Target: ATP synthase subunit delta from a Flavobacteriales bacterium.

Target sequence: MRNTRATLRYAKSLLELAKEQSSLDDCKSDMAAVVAICQESRELTLLLKSPVVKTDKKLLIINEIFSSFSPLALAFINLITKKKREALLLDIAERFLLLYKIDKGIESATLTTAVALDDDTRAQVLDFIKQQGVSQVDLTEQVDESLIGGAILRLGDKQLDASVARQIKDLKQSFNKNLYIKDF

Starting minibinder sequence: MNKMEREYTRLIRTIEKLIDYFKRKAEKYGDPLYERIVKVLEKFLVEVKLEFIAEKAEQAAKQ

The predicted pose of the binder on its target:
């Protein structure tokens, strides 16, 4: 069984249907809640994976836990449970959130520096990334005090073609030079 | 302990921990949703324990 392929197919289908039904933001909030619950309590995932819990009991529990979800999200969770794919729920929710960011033009970036950025430098980093053709960015900052005088910028799961690959290369080269040489 | 007994024991412990999790949420936030979830899980826990007793009794009768 190729769980990665199934995960992508379910996440894409939910995203497409949510857009058609004008419930994309509600589904995004619901999938974020799925991720949060599963991260806070691994026991939900373990219950869903249990071989002695029948599907009708899983459905009862799922419908109670997620009873506040939008109708589309709840129907989707019921569907994957009926298809015996409930063990993929966390993976599907995480993939959906990634696809949501792509659909909205939100790029994930991670900046690792030796010291925390001030607000002015953070704004300059965000402007630099946006100048590279990224319409919106979700920047994660990390401090690694073992870095000596430098910064590391990583762009996330962007789909790459020749122009996108060149933009990422130029960003890393230009950004490292500016951060290393200038007082950022 | 055989495979069936291990699976039921693991499930029972899992449900008990999940009940504790939602009880803490109910105490922290006061949202009646969490109390409803706890009640559903407590009912399910009783059902699982009864199923376990029945399975053990059926296995003993076959020996």
């Amino acid at each position: 069984m190729r769980n990665t392929r199934a995960t992508l197919r379910y996440a894409k289908s939910l995203l497409e249907l949510a857009k058609e039904q004008s419930s994309l933001d509600d589904c995004k909030s619901d999938m974020a809640a799925v991720v949060a619950i599963c991260q806070e309590s691994r026991e939900l995932t373990l219950l869903l994976k249990s071989p002695v819990v029948k599907t009708d009991k899983k459905l009862l529990i799922i419908n109670e836990i997620f009873s506040s979800f939008s109708p589309l999200a709840l129907a989707f969770i019921n569907l994957i449970t009926k298809k015996k794919r409930e063990a993929l729920l966390l993976d599907i929710a995480e993939r959906f959130l990634l696809l949501y960011k792509i659909d909205k033009g939100i790029e994930s970036a991670t900046l690792t520096t030796a010291v925390a950025l001030d607000d002015d430098t953070r704004a300059q980093v965000l402007d630099f990334i946006k100048q590279q053709g990224v319409s919106q960015v979700d920047l994660t900052e990390q401090v690694d005090e073992s870095l000596i005088g430098g910064a590391i910028l990583r762009l996330g799961d962007k789909q790459l073609d020749a122009s996108v690959a060149r933009q990422i290369k130029d960003l890393k080269q230009s950004f490292n030079k500016n951060l290393y040489i200038k007082d950022f | 302990m055989n495979k069936m007994e291990r699976e039921y024991t693991r499930l029972i412990r899992t449900i008990e921990k999940l009940i504790d999790y939602f009880k803490r949420k109910a105490e922290k936030y006061g949202d009646p949703l969490y109390e409803r979830i706890v009640k559903v899980l407590e009912k399910f826990l009783v059902e699982v324990k009864l199923e376990f007793i029945a399975e053990k009794a059926e296995q003993a009768a076959k020996q």

All structures and binding effects described here were predicted by computation, and none was measured.

## Mutant 1: E7K+Y8Q+E47R

The starting design served as the parent, the best design so far. Its Glu7 rested on target Pro51, its Tyr8 lay against target Val52, and its Glu47 formed a salt bridge with target Lys57. The calculation strongly disfavored the replacements, and no reliable bound structure emerged. Arg47 would put a positive charge opposite the lysine, a plausible penalty, though inseparable from the other changes.

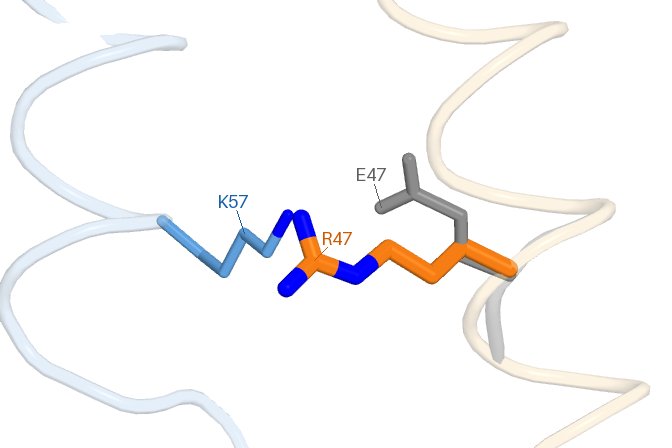
E47R overlaid on the parent's pose, with the old side chain in gray, the new one in orange and target Lys57 in blue. In every panel, a dashed line is a polar contact in that particular model; the description keeps to bonds found in a majority of the models.

## Mutant 2: L18Y+Y21S+F44Q

Binder Leu18 touched target Glu43 and Leu44, binder Tyr21 lay along target Glu40 and Ser41 and hydrogen-bonded to the glutamate, and binder Phe44 covered target Val53, Lys57 and Ile61. This mutant was heavily disfavored. Its placement was uncertain, but trading two aromatic rings for smaller polar groups probably sacrificed buried surface.

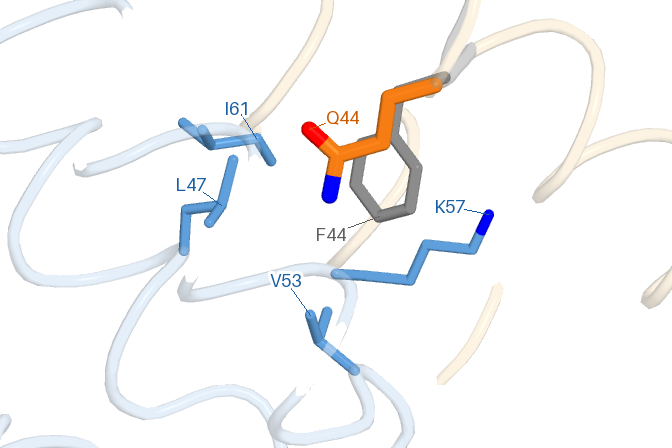
F44Q laid onto the parent's pose, with target Leu47, Val53, Lys57 and Ile61.

## Mutant 3: L18M+Y21W+K25Y

On the binder's first helix, Leu18 met target Glu43 and Leu44, while Tyr21 and Lys25 held target Glu40 through a hydrogen bond and a salt bridge. The combination was strongly disfavored by the calculation, with no dependable pose. Tryptophan lacks the hydroxyl and tyrosine lacks the charge, so the glutamate may have lost both partners.

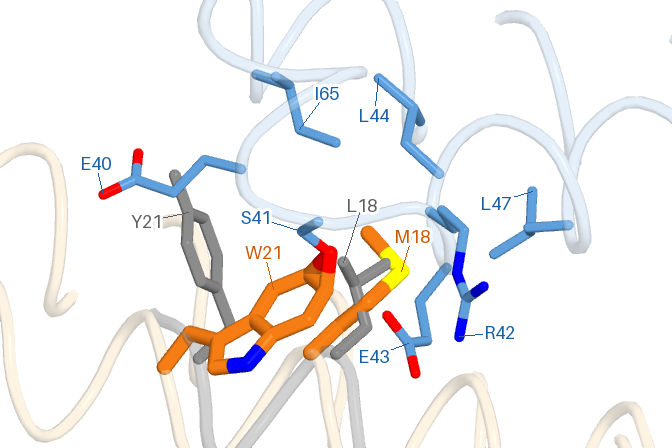
L18M and Y21W with nearby target residues, including Glu40, Ser41, Glu43 and Leu44.

## Mutant 4: F22Y+I37V+L41V

In the parent, Phe22 contacted target Ile65, Ile37 contacted target Glu64 and Ile65, and Leu41 reached target Ile61. Although chemically conservative, the set was sharply disfavored. New contacts could not be assigned. Shorter side chains and an added hydroxyl may have loosened the fit around the target's isoleucines.

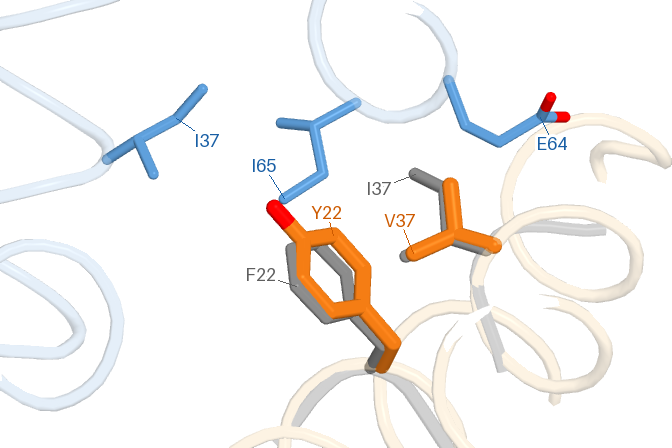
Binder replacements I37V and F22Y with the target's Ile37, Glu64 and Ile65.

## Mutant 5: K17H+I37H+V40S

Binder Lys17 leaned on target Glu43, while binder Ile37 and Val40 both met target Glu64, the former also touching target Ile65. The calculation disfavored this mutant by a wide margin and left its position unresolved. Histidine and serine were probably too polar to reproduce the second helix's hydrocarbon packing.

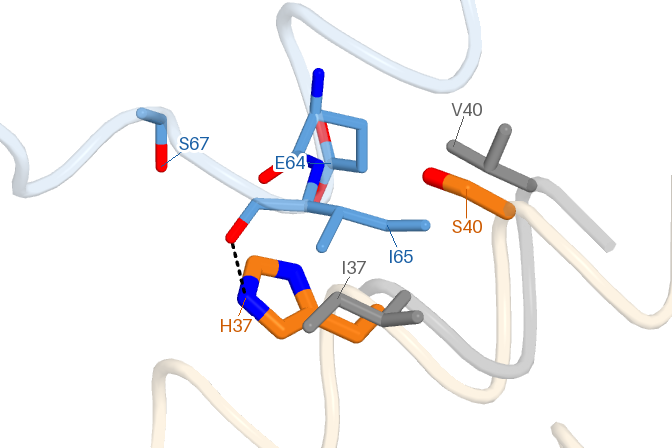
I37H and V40S beside target Glu64, Ile65 and Ser67.

## Mutant 6: L11V+R36H+L41R

The parent's Leu11 sat against target Val52 and Val53, and its Leu41 against target Ile61. Its Arg36 made a salt bridge to target Glu64 and a hydrogen bond to target Ser67. The mutant was disfavored and gave no trustworthy complex. Reduced reach at positions 11 and 36, or a charge beside the isoleucine, could have contributed.

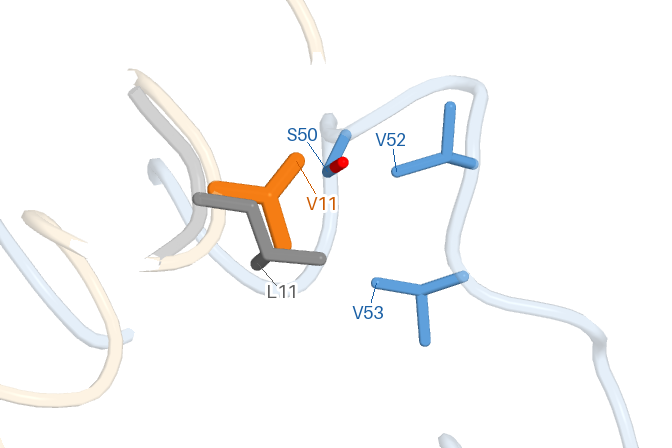
L11V superimposed on the parent's pose, with target Ser50, Val52 and Val53.

## Mutant 7: E7Q+R36K+E47K

Binder Glu7 touched target Pro51, binder Arg36 engaged target Glu64 and Ser67, and binder Glu47 paired with target Lys57. These replacements were strongly disfavored, and the binder could not be placed reliably. As in mutant 1, position 47 turned positive, which suggested repulsion from the target's lysine without isolating it.

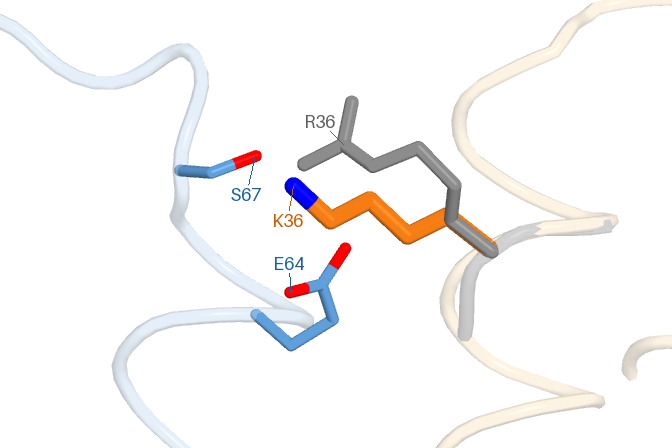
R36K overlaid on the parent's pose, with target Glu64 and Ser67.

## Mutant 8: T14A+K17N+Y21R

The binder's Thr14 nestled among target Glu43, Leu46 and Leu47, its Lys17 also met Glu43, and its Tyr21 lay on target Glu40 and Ser41. The calculation heavily disfavored the mutant, yielding no clear binding mode. Arginine might complement a glutamate, but any such gain was perhaps outweighed by lost packing along the helix.

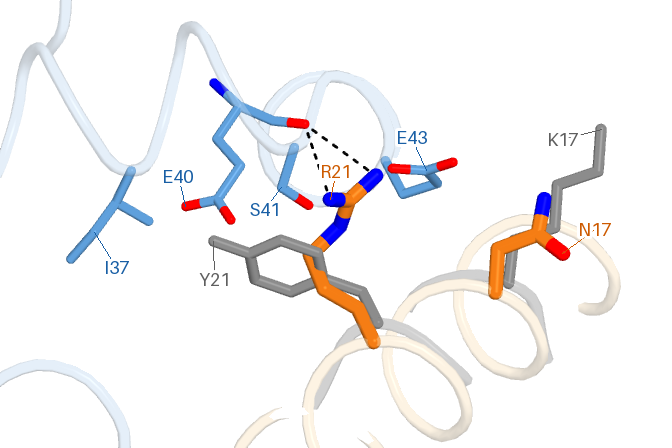
Y21R and K17N with target Ile37, Glu40, Ser41 and Glu43.

## Mutant 9: K25R+L33S+V40Q

Binder Lys25 paired with target Glu40, binder Leu33 only grazed target Glu64, Ser67 and Ser68, and binder Val40 rested on that same Glu64. The set was disfavored, with its geometry left uncertain. Since arginine preserved the charge, the polar replacements on the second helix seemed the likelier cause.

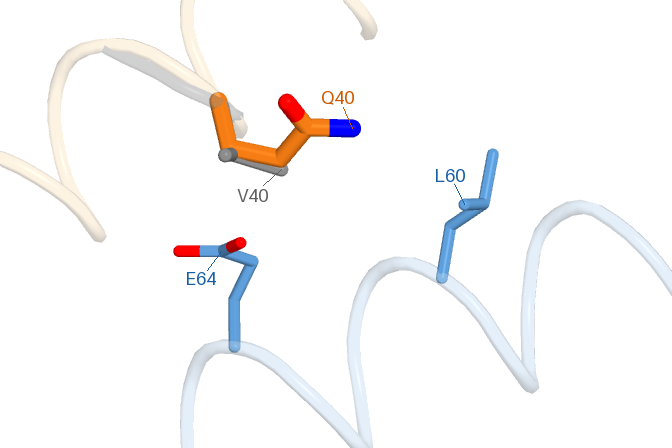
V40Q near target Leu60 and Glu64.

## Mutant 10: Y8F+L41M+F44W

In the parent, Tyr8 met target Val52, Leu41 met target Ile61, and Phe44 spanned target Val53, Lys57 and Ile61. The calculation disfavored this combination and offered no firm pose. All the new residues were hydrophobic, so shape may have mattered, for example the extra bulk of tryptophan.

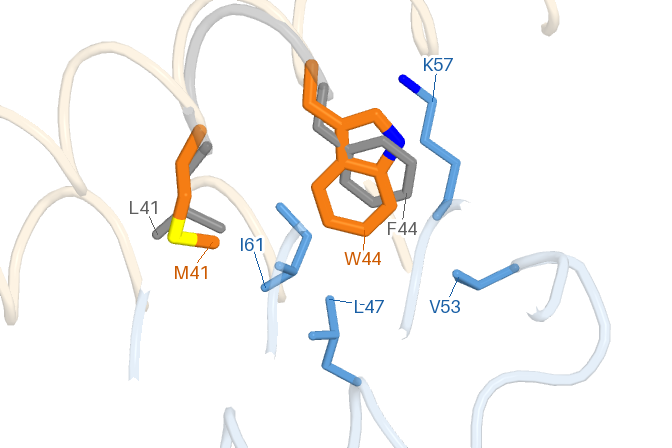
F44W and L41M with target Leu47, Val53, Lys57 and Ile61.

## Mutant 11: L11I+L33I+I37W

Binder Leu11 contacted target Val52 and Val53, binder Leu33 skimmed the region around target Ser68, and binder Ile37 lay on target Glu64 and Ile65. The mutant was strongly disfavored, leaving the starting design as the parent. No dependable contacts emerged. Tryptophan may have been too large for position 37, or isoleucine's branching awkward at position 11.

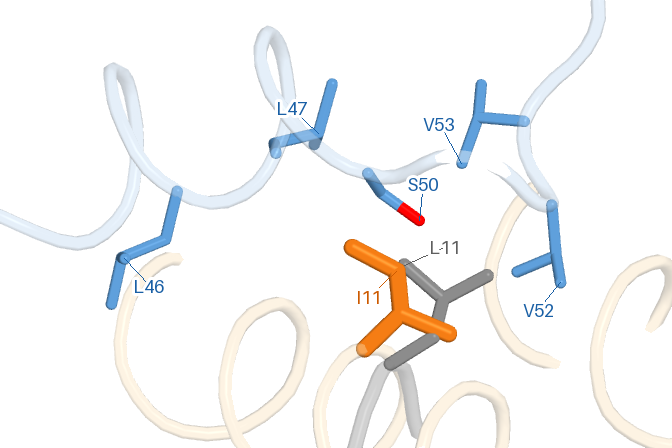
L11I with target Leu46, Leu47, Ser50, Val52 and Val53.

## Mutant 12: L33R+V40F+E55Y

The parent's Leu33 brushed target Glu64, Ser67 and Ser68, its Val40 touched target Glu64, and its Glu55 had no consistent target contact. The calculation favored this mutant, and it became the parent.

Binder Arg33 now lay against target Ser68 and hydrogen-bonded to it. Binder Phe40 spread across target Leu60, Ile61 and Glu64, while binder Leu41 lost its contact with Ile61. The new Tyr55 found no steady partner. Broader hydrophobic coverage and the added hydrogen bond probably helped, although their contributions could not be separated.

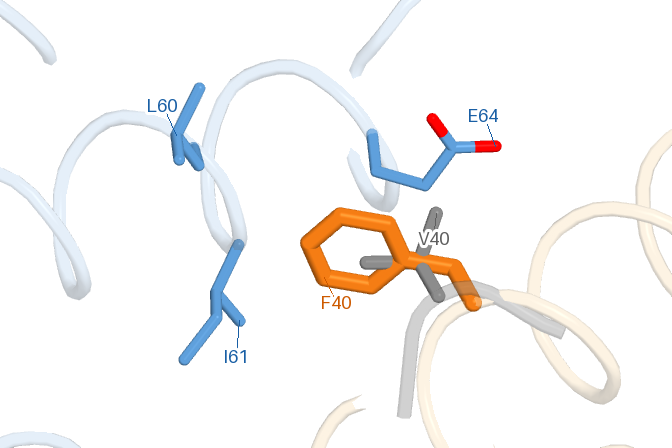
V40F with target Leu60, Ile61 and Glu64.

## Mutant 13: M4I+Y8F+Y21R

In the new parent, Met4 grazed target Val52, Tyr8 rested on it, and Tyr21 engaged target Glu40 and Ser41. The replacements were strongly disfavored, without a credible bound arrangement. Y21R and Y8F had each appeared in a disfavored set before. Losing the ring and hydroxyl at position 21 was one plausible cost.

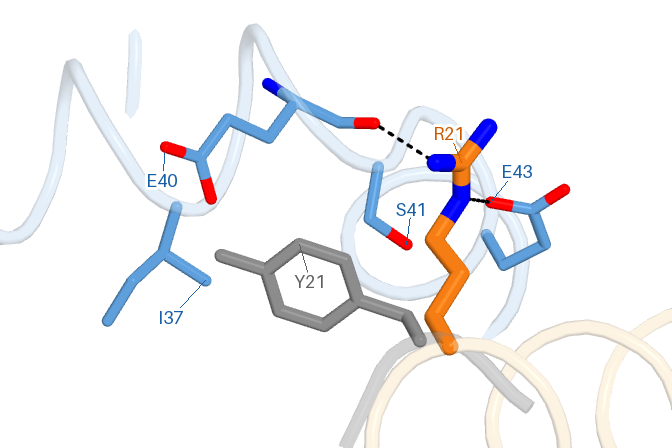
Y21R with target Ile37, Glu40, Ser41 and Glu43.

## Mutant 14: K3E+R13N+L50K

Binder Lys3 and Arg13, on the first helix, and Leu50, on the second, made no persistent contact with the target. This mutant was strongly favored by the calculation, and all three replacements were carried forward into the parent.

The new residues made no steady contact either, so the interface did not explain the gain. A more negative net charge or an effect on the binder's own fold was possible, but neither was established.

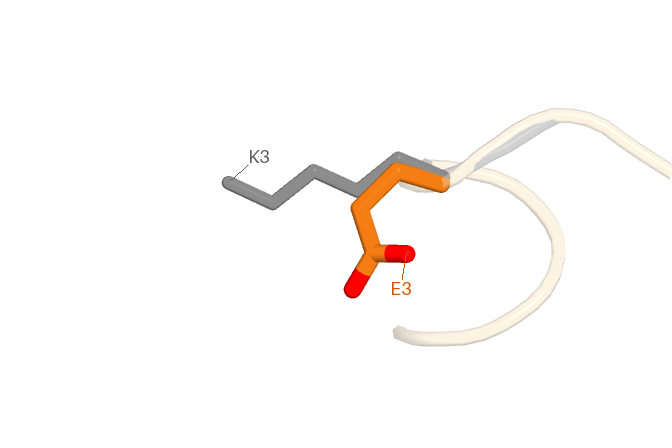
K3E, with no target residue near enough to be drawn.

## Mutant 15: Y8D+K25R+F44Y

The updated parent's Tyr8 lay on target Val52, its Lys25 paired with target Glu40, and its Phe44 covered target Val53, Lys57 and Ile61. The calculation disfavored the set. Binder Arg25 kept the salt bridge, but Asp8 scarcely reached target Val52, and Tyr44 lost target Val53 while retaining its other partners. Poorer coverage of the two loop valines was the likely reason.

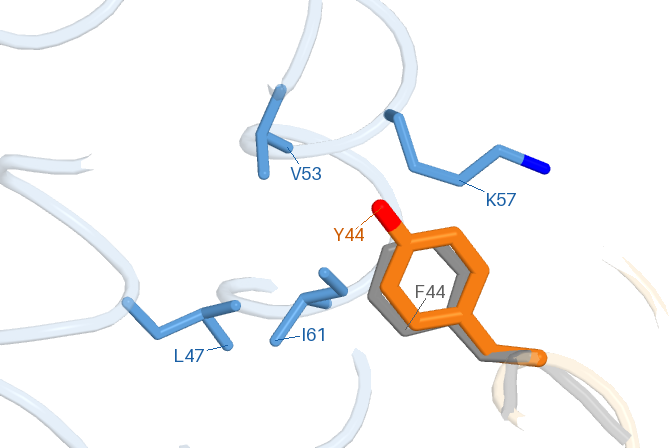
F44Y with target Leu47, Val53, Lys57 and Ile61.

## Mutant 16: E7Y+T14R+Y21Q

Binder Glu7 met target Pro51, binder Thr14 fitted among target Glu43, Leu46 and Leu47, and binder Tyr21 engaged target Glu40 and Ser41. The mutant was disfavored by a large margin.

Tyr7 still touched the proline, but Arg14 kept only target Leu46, and binder Leu11 picked up target Leu47. Gln21 hydrogen-bonded to target Ser41 and no longer met target Glu40. Arginine probably fitted the threonine's site poorly, and glutamine may not have made up for the lost ring.

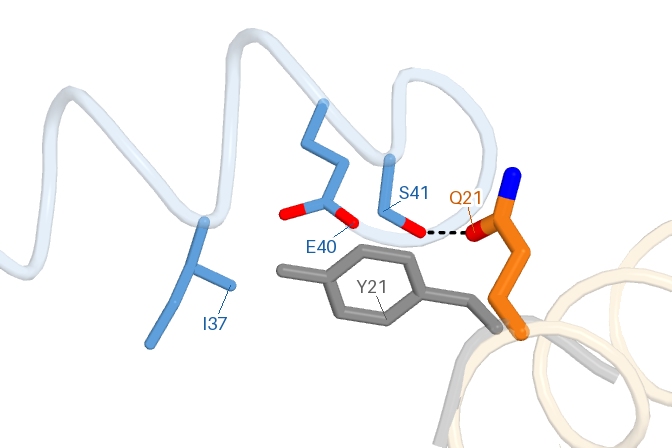
Y21Q with target Ile37, Glu40 and Ser41.

## Mutant 17: Y8L+I15R+E47G

In the parent, Tyr8 contacted target Val52, Ile15 lightly touched target Leu47, and Glu47 paired with target Lys57. The calculation strongly disfavored these replacements and did not settle on a pose. Glycine cannot form the salt bridge and tends to destabilize helices, while Arg15 may have put a charge in nonpolar surroundings.

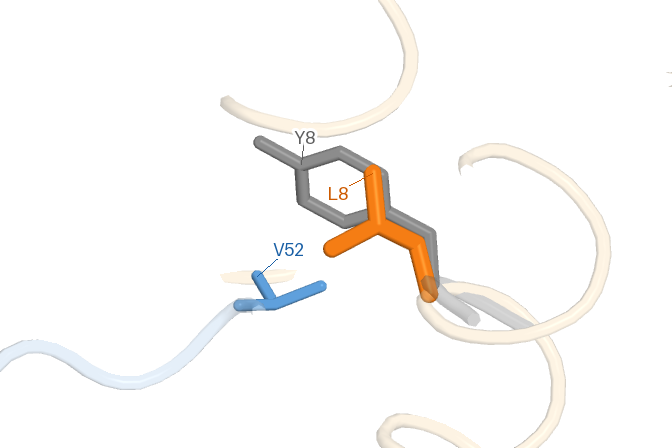
Y8L laid onto the parent's pose, with target Val52.

## Mutant 18: Y21L+K25L+E47I

Binder Tyr21 hydrogen-bonded to target Glu40, while binder Lys25 and Glu47 formed salt bridges with target Glu40 and Lys57, respectively. This mutant was disfavored, and the parent was retained. Leu21 still touched the target's glutamate but offered no hydrogen bond, and Leu25 and Ile47 had no lasting target contacts. The charged target residues appeared to prefer polar partners.

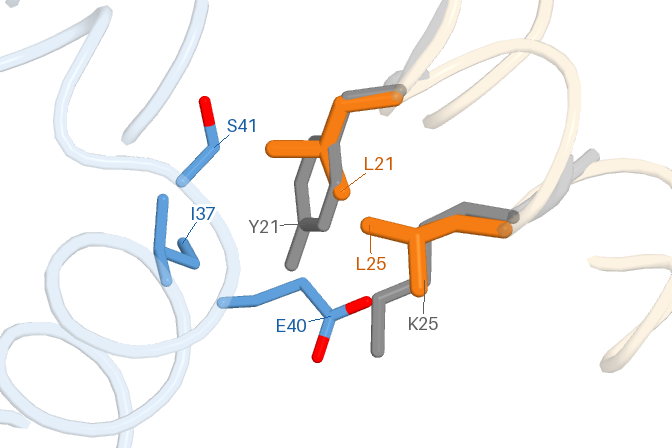
Y21L and K25L with target Ile37, Glu40 and Ser41.

## Final design and predicted preferences

The best design was mutant 14, carrying K3E+R13N+L33R+V40F+L50K+E55Y. It was strongly favored over the start, and its interface was predicted with confidence.

Final sequence: MNEMEREYTRLINTIEKLIDYFKRKAEKYGDPRYERIVKFLEKFLVEVKKEFIAYKAEQAAKQ

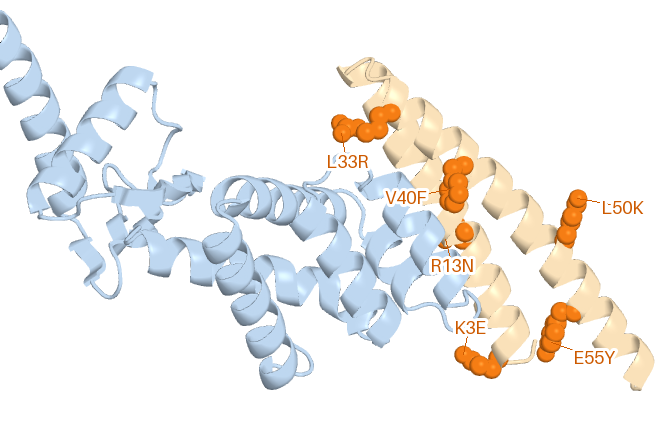
The final complex, with the target in pale blue, the binder in pale orange and side chains that differ from the start as orange spheres.

The predictions favor a binder that covers the target's hydrophobic patches and complements the neighboring charges. Because replacements always came in groups, preferences at single positions remain inferences.

On the binder's first helix, they favor Tyr8 and Leu11 over the target loop bearing Val52 and Val53, compact Thr14 against target Leu46 and Leu47, and hydrophobic Leu18 and Phe22 against target Leu44 and Ile65, respectively. On the second, nonpolar Ile37 and aromatic Phe40 cover the target helix from Leu60 to Ile65, and Phe44 reaches from target Ile61 to Val53.

The favored polar partners are binder Tyr21 and a positive residue at position 25 for target Glu40, binder Glu47 for target Lys57, and binder Arg33 for target Ser68. Positions without target contacts also deserve attention, since the largest predicted gain arose there.

The predictions argue against reversing the charge at binder position 47, replacing the polar partners with hydrocarbons, removing the rings at positions 8, 21 or 44, and putting much bulkier or more polar side chains at positions 14, 37 or 44.